# Shaping a minibinder against a Cannabis inhibitor I9 domain

Our target is an inhibitor I9 domain-containing protein from Cannabis sativa. The site is a patch of beta strands and adjoining loops, offering aromatic and aliphatic side chains alongside polar groups.

Target sequence: MAMADENSSSSSIHIIYTEQPPNNEEPKAYHIGILASVLGSEAAAKEALAYSYTNSASGFSAKLTPQQVALLSKDPRVLQVLPNRKMELHSGKNKAIGMLH

We start from this 71-residue helical minibinder: SSKKRTKKELLDELIDIAFAIYKNPEKVDELEEKYEDVKEQFEEVDEDDEDYELLREIVENLYEIFLELKS

Predicted complex (target, then binder):
């Protein structure tokens, strides 16, 4: 019974490393735009955004499900998503434990 | 360091460390030392602070990253 994995999405904080905003684009608006591209709206992006960061690098933190992490990882503006979700997505033990009620 | 970091400084430095790990993985020992210094000050943050949960989750994310790099 794997149907719970498709509908079971536990969100958690991730750190998203991005390209620098182009030209004079405001960093928070840039980060919201990236989030909105996978969440489907700016309203959803604003709710998911936890922190917008521009110092030595550009990035943000947001509450994301594993499905949203996978979509963000395909975005050319996203350089890395942390933690790397491959270990959690490929861990059969964690999925099996969560399904065993 | 004896200077207390603000909440913003804690967040910024933790995120800087996270990005530096992936840009310069050969510096992992140096980065872990910096992480421990920042974490000590995070441990002084009140659990009732409105940003405590965000800080805690980022600290835990980094802990797991360092653990994976050492395994």
């Amino acid at each position: 019974m794997a149907m719970a994995d498709e509908n079971s999405s536990s969100s958690s904080i991730h750190i998203i490393y991005t390209e620098q905003p182009p030209n004079n684009e405001e960093p928070k608006a840039y980060h919201i735009g990236i989030l909105a591209s996978v969440l489907g709206s700016e309203a959803a992006a604003k709710e998911a955004l936890a922190y917008s960061y521009t110092n030595s690098a550009s990035g943000f933190s947001a509450k994301l499900t594993p499905q949203q992490v996978a979509l963000l990882s395909k975005d050319p503006r996203v350089l890395q998503v942390l933690p790397n979700r491959k270990m959690e997505l490929h861990s059969g033990k964690n999925k099996a434990i969560g399904m065993l009620h | 360091s004896s200077k207390k970091r603000t909440k913003k400084e804690l967040l910024d430095e933790l995120i800087d460390i996270a990005f530096a790990i992936y840009k310069n993985p050969e510096k992992v020992d140096e980065l872990e030392e910096k992480y421990e210094d920042v974490k000590e000050q995070f441990e002084e943050v009140d659990e009732d602070d409105e940003d405590y949960e965000l800080l805690r989750e980022i600290v835990e994310n980094l802990y797991e990253i360092f653990l994976e790099l050492k395994s």

The binder's first helix lies along target Tyr51, Tyr53 and Tyr17, while its third meets Ile13, Leu82 and Pro83. Each mutant is built on the best design so far, the template, and compared with it. All structures and binding changes here are computed, and none has been checked by measurement.

## 1. Position 22

We change binder tyrosine 22 to phenylalanine, and predicted binding is essentially unchanged. The ring stays against target Gln80 and also reaches Tyr17. The hydroxyl appears dispensable, but removing it brings no clear gain, so we keep the starting template.

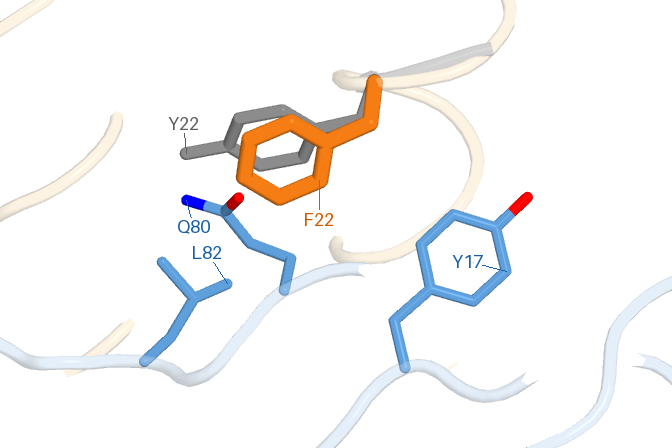
Tyrosine 22 to phenylalanine near target Tyr17, Gln80 and Leu82, with the old side chain gray, the new one orange and target residues blue. Here and below, any dashes link polar atoms that lie close in one sampled model; a bond that most other predictions lack is treated as absent in the text.

## 2. Positions 11, 22 and 57

Now take leucine 11 to phenylalanine, tyrosine 22 to isoleucine and glutamate 57 to histidine. This ranks about the same. Phe11 still meets target Tyr51, and Ile22 adds Tyr17 and Leu82 to its Gln80 contact. His57 touches target Ile13 without glutamate's hydrogen bond to that backbone. Gains and losses may cancel, and the template stays.

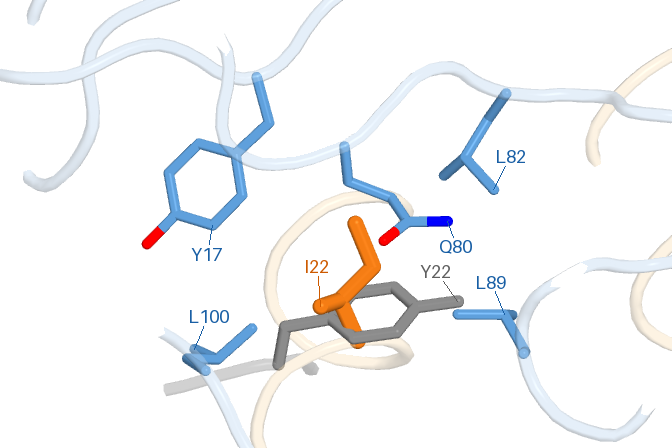
Tyrosine 22 to isoleucine, with target Tyr17, Gln80 and Leu82.

## 3. Positions 15, 22 and 65

With isoleucine 15 to phenylalanine, tyrosine 22 to phenylalanine and isoleucine 65 to glutamate, predicted binding is greatly improved. All three carry forward into a new template.

The binder's old Ile15 touched target Tyr51 and Tyr53. As the binder repositions, Phe15 spreads across target Ile15, Tyr17, Tyr53 and the Ala57–Gly59 stretch, where small residues plausibly leave room for a ring. Phe22 meets Tyr17, Leu79 and Gln80, while Glu65 gives up Leu82 and Pro83. Binder Asp16 trades Tyr53 for Ser56 and the Ala57 backbone. Phe15 looks the likeliest contributor, though it is not tested alone.

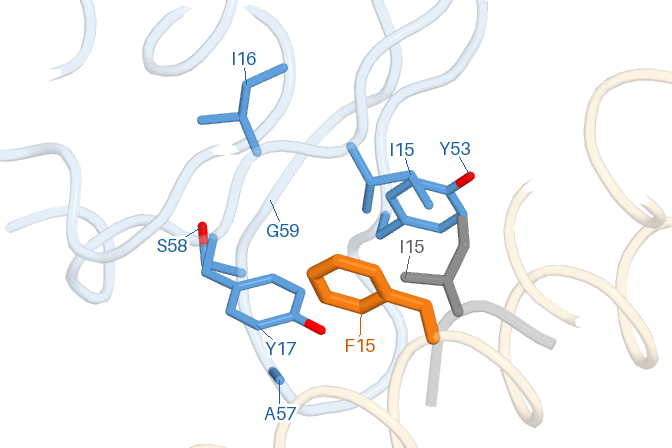
Isoleucine 15 to phenylalanine, with target Ile15, Tyr17, Tyr53 and Ala57 through Gly59.

## 4. Positions 11, 22 and 56

Next come leucine 11 to tyrosine, phenylalanine 22 to glutamine and arginine 56 to tryptophan. The mutant ranks far worse. Tyr11 keeps target Tyr51, and position 56 makes no lasting contact either way. Gln22 exchanges Tyr17, Leu79 and Gln80 for Leu82, and binder Phe15 slides from Tyr17 and Ala57 toward Tyr51 and Phe60. That slide may be costly, but we cannot assign it to one mutation.

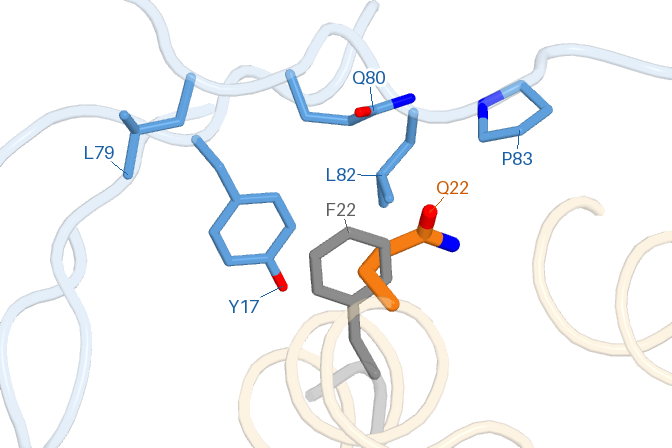
Phenylalanine 22 to glutamine, with target Tyr17, Leu79, Gln80 and Leu82.

## 5. Position 11

What about leucine 11 to isoleucine alone? Predicted binding is sharply reduced. Both isomers touch target Tyr51, so the local contact does not explain it. Yet binder Phe15 again leaves Tyr17 and Ala57 for Tyr51 and Phe60. Perhaps branching closer to the backbone alters how this helix sits.

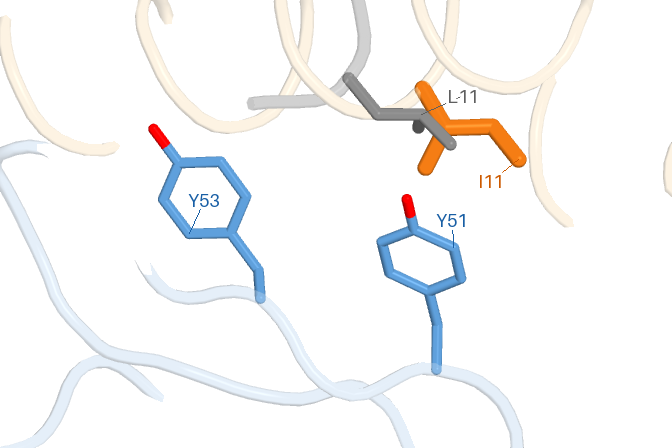
Leucine 11 to isoleucine beside target Tyr51 and Tyr53.

## 6. Positions 11, 15 and 56

Combining leucine 11 to histidine, phenylalanine 15 to tyrosine and arginine 56 to glutamate ranks worse. His11 retains target Tyr51, and Glu56 stays off the interface. Tyr15 hydrogen-bonds to the target backbone at Ala57 and Ser58 but loses Tyr17. Binder Asp12 and Asp16 also lose their bonds to Tyr51 and Asn55, respectively. The new hydrogen bonds apparently do not cover the losses.

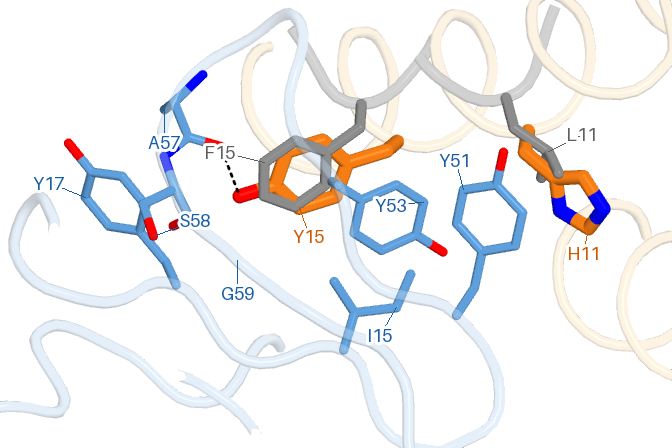
Phenylalanine 15 to tyrosine and leucine 11 to histidine, with target Tyr17, Tyr51, Ala57 and Ser58.

## 7. Positions 11, 15 and 53

Here we make leucine 11 to glutamine, phenylalanine 15 to tyrosine and glutamate 53 to tyrosine, and predicted binding is much reduced. Gln11 stays on target Tyr51, while the binder's Tyr53 finds no stable partner. Tyr15 abandons target Tyr17 and Ala57–Gly59, moving to Tyr51 and hydrogen-bonding to Ser61. The hydroxyl's need for a partner may draw the ring away.

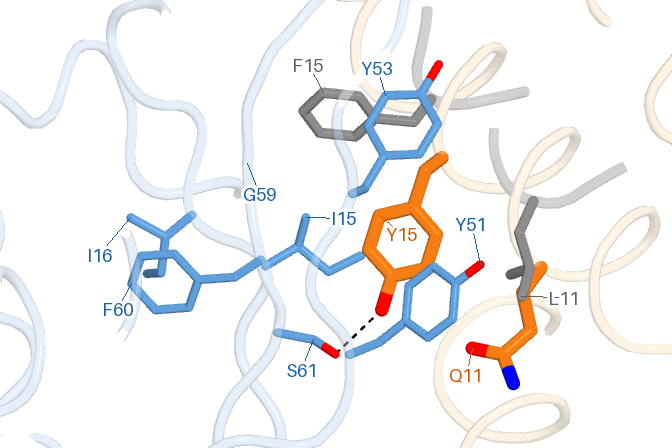
Phenylalanine 15 to tyrosine and leucine 11 to glutamine, with target Tyr51, Tyr53 and Ser61.

## 8. Position 22

On its own, phenylalanine 22 to glutamine ranks far worse. The amide hydrogen-bonds to target Gln80 and touches Leu82, but the ring's contacts with Tyr17 and Leu79 disappear. Binder Phe15 also drifts toward Tyr51, Phe60 and Ser61. I infer that nonpolar bulk at 22 helps hold the helix in place, and this mutation could be enough to explain mutant 4.

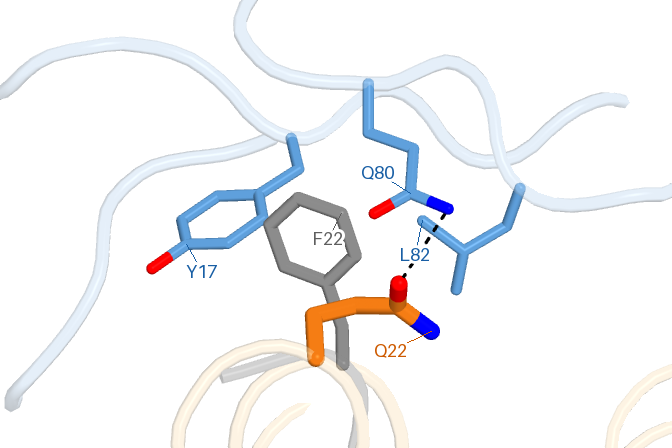
Phenylalanine 22 to glutamine near target Tyr17, Gln80 and Leu82, with the old binder overlaid on the new pose.

## 9. Position 16

Changing aspartate 16 to methionine reduces predicted binding. Aspartate hydrogen-bonds to target Asn55 and the Ala57 backbone, whereas methionine keeps only the contact with Ser56. In this template the loop's polar groups seem to matter, and a greasy side chain is a poor substitute for their partner.

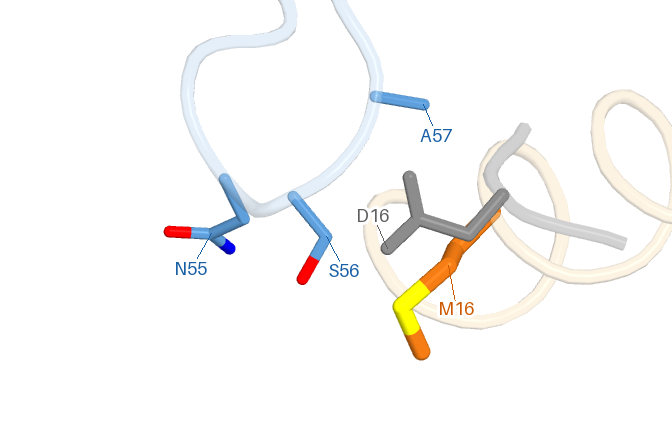
Aspartate 16 to methionine beside target Asn55, Ser56 and Ala57.

## 10. Position 58

On the third helix, isoleucine 58 to leucine ranks better and becomes the template. Both side chains rest against target Ile15 and Tyr53. The binder shifts, and its Glu57 loses target Ile15, so the contacts offer no obvious explanation. Leucine's shape, or its greater preference for helices, may help.

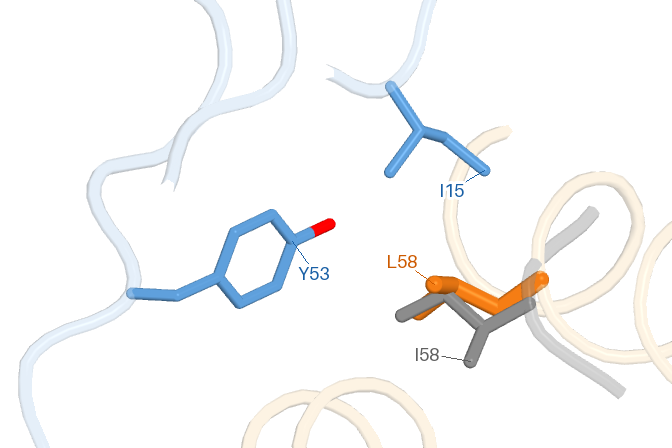
Isoleucine 58 to leucine against target Ile15 and Tyr53.

## 11. Position 19

Phenylalanine 19 to tyrosine leaves predicted binding about where it was. The ring keeps target Tyr17, Ala57 and Leu79, and the hydroxyl bonds to the Thr18 backbone. That bond may only repay the cost of shedding water. We keep Phe19.

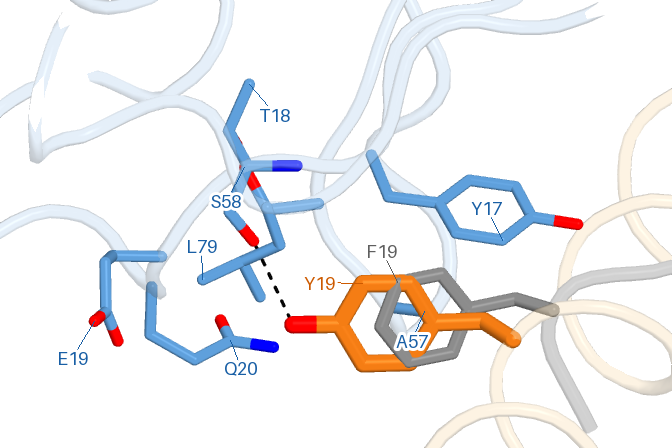
Phenylalanine 19 to tyrosine, with target Tyr17, Thr18, Ala57 and Leu79.

## 12. Positions 11, 18 and 61

We try leucine 11 to isoleucine, alanine 18 to glycine and asparagine 61 to isoleucine. The mutant ranks level with the template, which stays. Where Asn61 only grazed the target, Ile61 nestles against Ile13, Ile15, Leu82 and Pro83. Gly18 skims Tyr17 and Leu82. Ile11 keeps Tyr51, but binder Phe15 slips off Ala57 and Ser58. Given mutant 5, a penalty from Ile11 may be masking a gain.

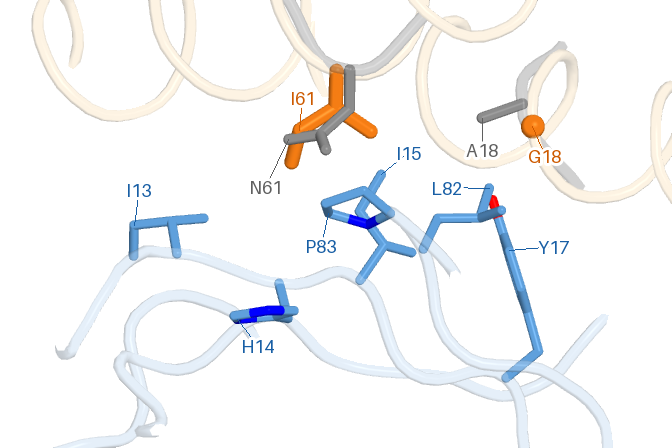
Asparagine 61 to isoleucine and alanine 18 to glycine near target Ile13, Ile15, Tyr17, Leu82 and Pro83, with the old binder overlaid on the new pose.

## 13. Positions 2, 18 and 61

Now serine 2 to asparagine accompanies alanine 18 to glycine and asparagine 61 to isoleucine. Predicted binding is improved, and all three enter the template.

Asn2 makes no lasting target contact, while Ile61 again covers the nonpolar patch of Ile13, Ile15, Leu82 and Pro83. The backbone at binder Phe15 and Phe19 now hydrogen-bonds to target Tyr17, perhaps because glycine leaves it room. Binder Asp12 and Asp16 give up their bonds to Tyr51 and Asn55. Gly18 and Ile61 probably supply the gain, but we cannot separate them.

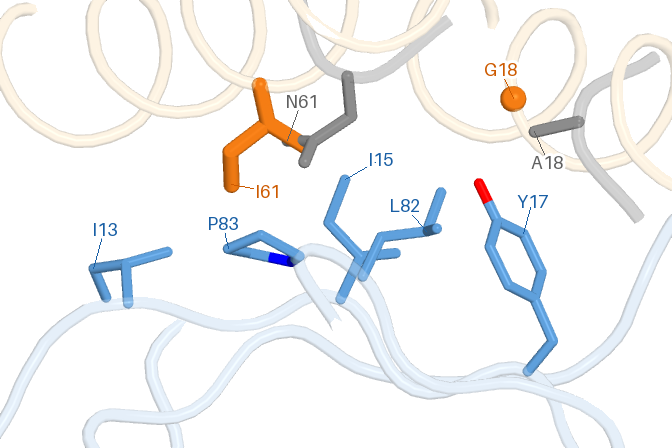
Asparagine 61 to isoleucine and alanine 18 to glycine, with target Ile13, Ile15, Tyr17, Leu82 and Pro83.

## 14. Positions 15, 19 and 64

Together, phenylalanine 15 to tyrosine, phenylalanine 19 to asparagine and glutamate 64 to alanine rank far worse. Tyr15 leaves target Ala57–Gly59 and bonds to Ser61, much as in mutant 7. Asn19 still meets Tyr17 and Ala57, though with less nonpolar surface, and Ala64 loses a faint contact with Arg85. Either aromatic replacement could be responsible.

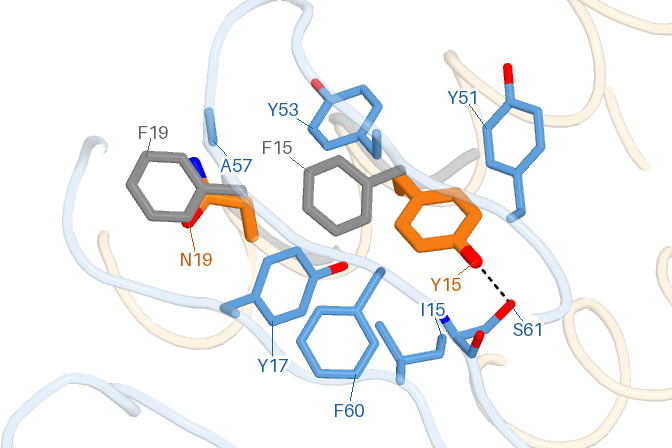
Phenylalanine 15 to tyrosine and phenylalanine 19 to asparagine, with target Tyr17, Tyr51, Ala57 and Ser61.

## 15. Positions 11, 18 and 65

With leucine 11 to isoleucine, glycine 18 to alanine and glutamate 65 to isoleucine, predicted binding is strongly reduced. Ile11 keeps target Tyr51, and Ala18 presses against Tyr17. In this template Glu65 touches Leu82 and forms a salt bridge with Arg85, and isoleucine keeps only Leu82. Binder Phe15 also leaves Ala57–Gly59. Ile11 is a suspect, but all three mutations may contribute.

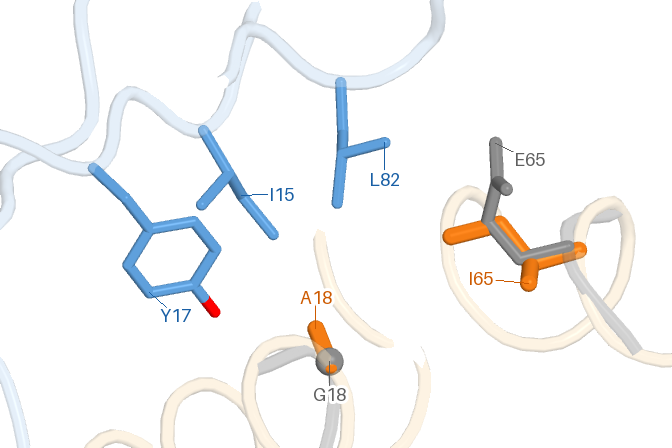
Glutamate 65 to isoleucine and glycine 18 to alanine near target Ile15, Tyr17 and Leu82, with the old binder overlaid on the new pose.

## 16. Positions 15, 18 and 22

Consider phenylalanine 15 to isoleucine, glycine 18 to glutamine and phenylalanine 22 to tyrosine. This ranks far below the template. The binder's Ile15 reaches only target Tyr51 and Tyr53, and its backbone bond to Tyr17 is gone. Gln18 lies against target Ile15 and Leu82, binder Ile61 loses Leu82, and Tyr22 keeps Gln80. Lost ring contacts and crowding at 18 are both plausible causes.

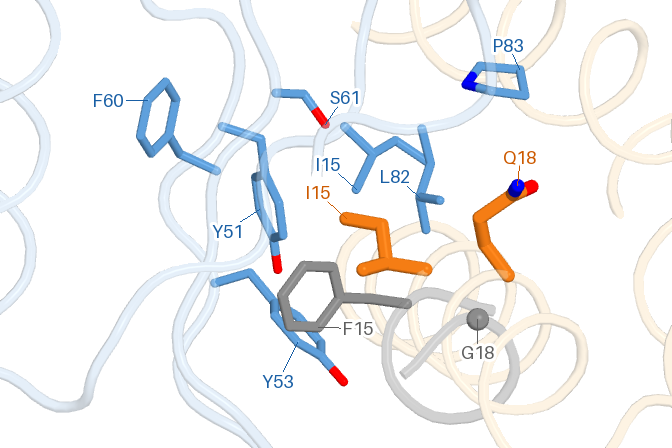
Phenylalanine 15 to isoleucine and glycine 18 to glutamine, with target Ile15, Tyr51, Tyr53 and Leu82.

## 17. Positions 16, 60 and 65

For aspartate 16 to leucine, glutamate 60 to glutamine and glutamate 65 to asparagine, predicted binding holds about steady, so the template stands. Leu16 touches target Ser56, and Gln60 remains out of contact. Unlike in mutant 9, Asp16 here only brushes the loop, so there may be little to lose. Asn65 keeps Leu82 without the Arg85 salt bridge, suggesting that the bridge is not essential.

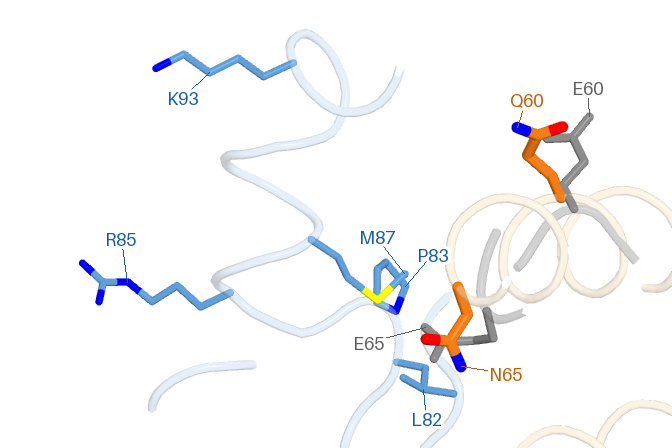
Glutamate 65 to asparagine and glutamate 60 to glutamine, with target Leu82, Pro83 and Arg85.

## 18. Positions 15, 64 and 67

Phenylalanine 15 to tyrosine, glutamate 64 to arginine and leucine 67 to glutamine give a mutant that ranks far worse. Tyr15 again trades target Ala57–Gly59 for Tyr51, Phe60 and hydrogen bonds to Ser61. Arg64 loses the light contact with target Arg85, which could repel it, and position 67 stays off the interface. Tyr15 is never tested alone, but every mutant carrying it falls behind.

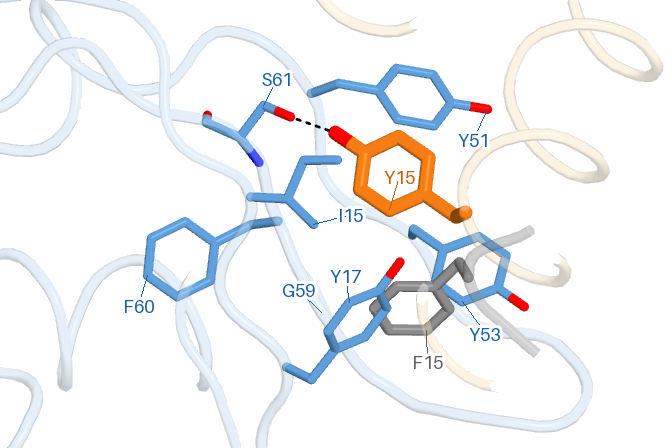
Phenylalanine 15 to tyrosine, with target Tyr17, Tyr51, Gly59, Phe60 and Ser61.

## What this target wants

The best design is mutant 13, which ranks far better than the start and has a confidently predicted interface. It carries Asn2, Phe15, Gly18, Phe22, Leu58, Ile61 and Glu65.

Final sequence: SNKKRTKKELLDELFDIGFAIFKNPEKVDELEEKYEDVKEQFEEVDEDDEDYELLRELVEILYEEFLELKS

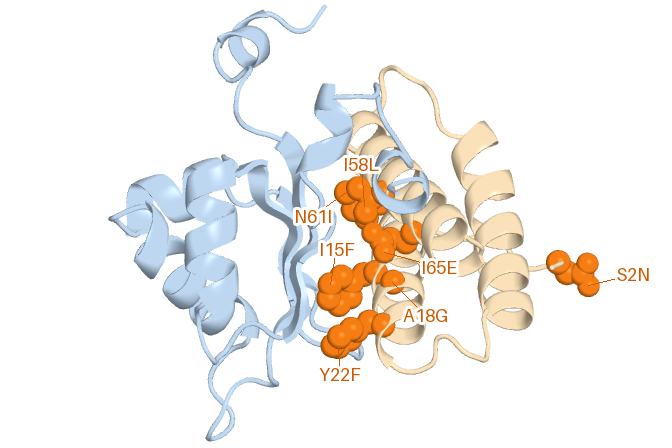
The final complex, with the target pale blue, the binder pale orange and side chains that differ from the start as orange spheres.

On the binder's first helix, the predictions favor phenylalanine at 15, seated among target Ile15, Tyr17, Tyr53 and Ala57–Gly59. Around it they favor leucine at 11 against Tyr51, phenylalanine or tyrosine at 19 against Tyr17, and nonpolar bulk at 22 beside Gln80. Glycine at 18 belongs to the favored combination, probably by making room for Tyr17.

On the third helix, they favor leucine at 58 against target Ile15 and, together with Gly18, isoleucine at 61 over Ile13, Ile15, Leu82 and Pro83. Binder Leu54 and Glu57 also cover Ile13, and position 65 appears to accept a polar residue, charged or not.

The predictions argue against tyrosine or isoleucine at 15, isoleucine at 11, glutamine at 22, and replacing Asp16 while it bonds to the target loop. Above all, they favor keeping Phe15 seated, since the largest predicted losses come with the side chain at 15 moving toward Tyr51, even when new hydrogen bonds appear.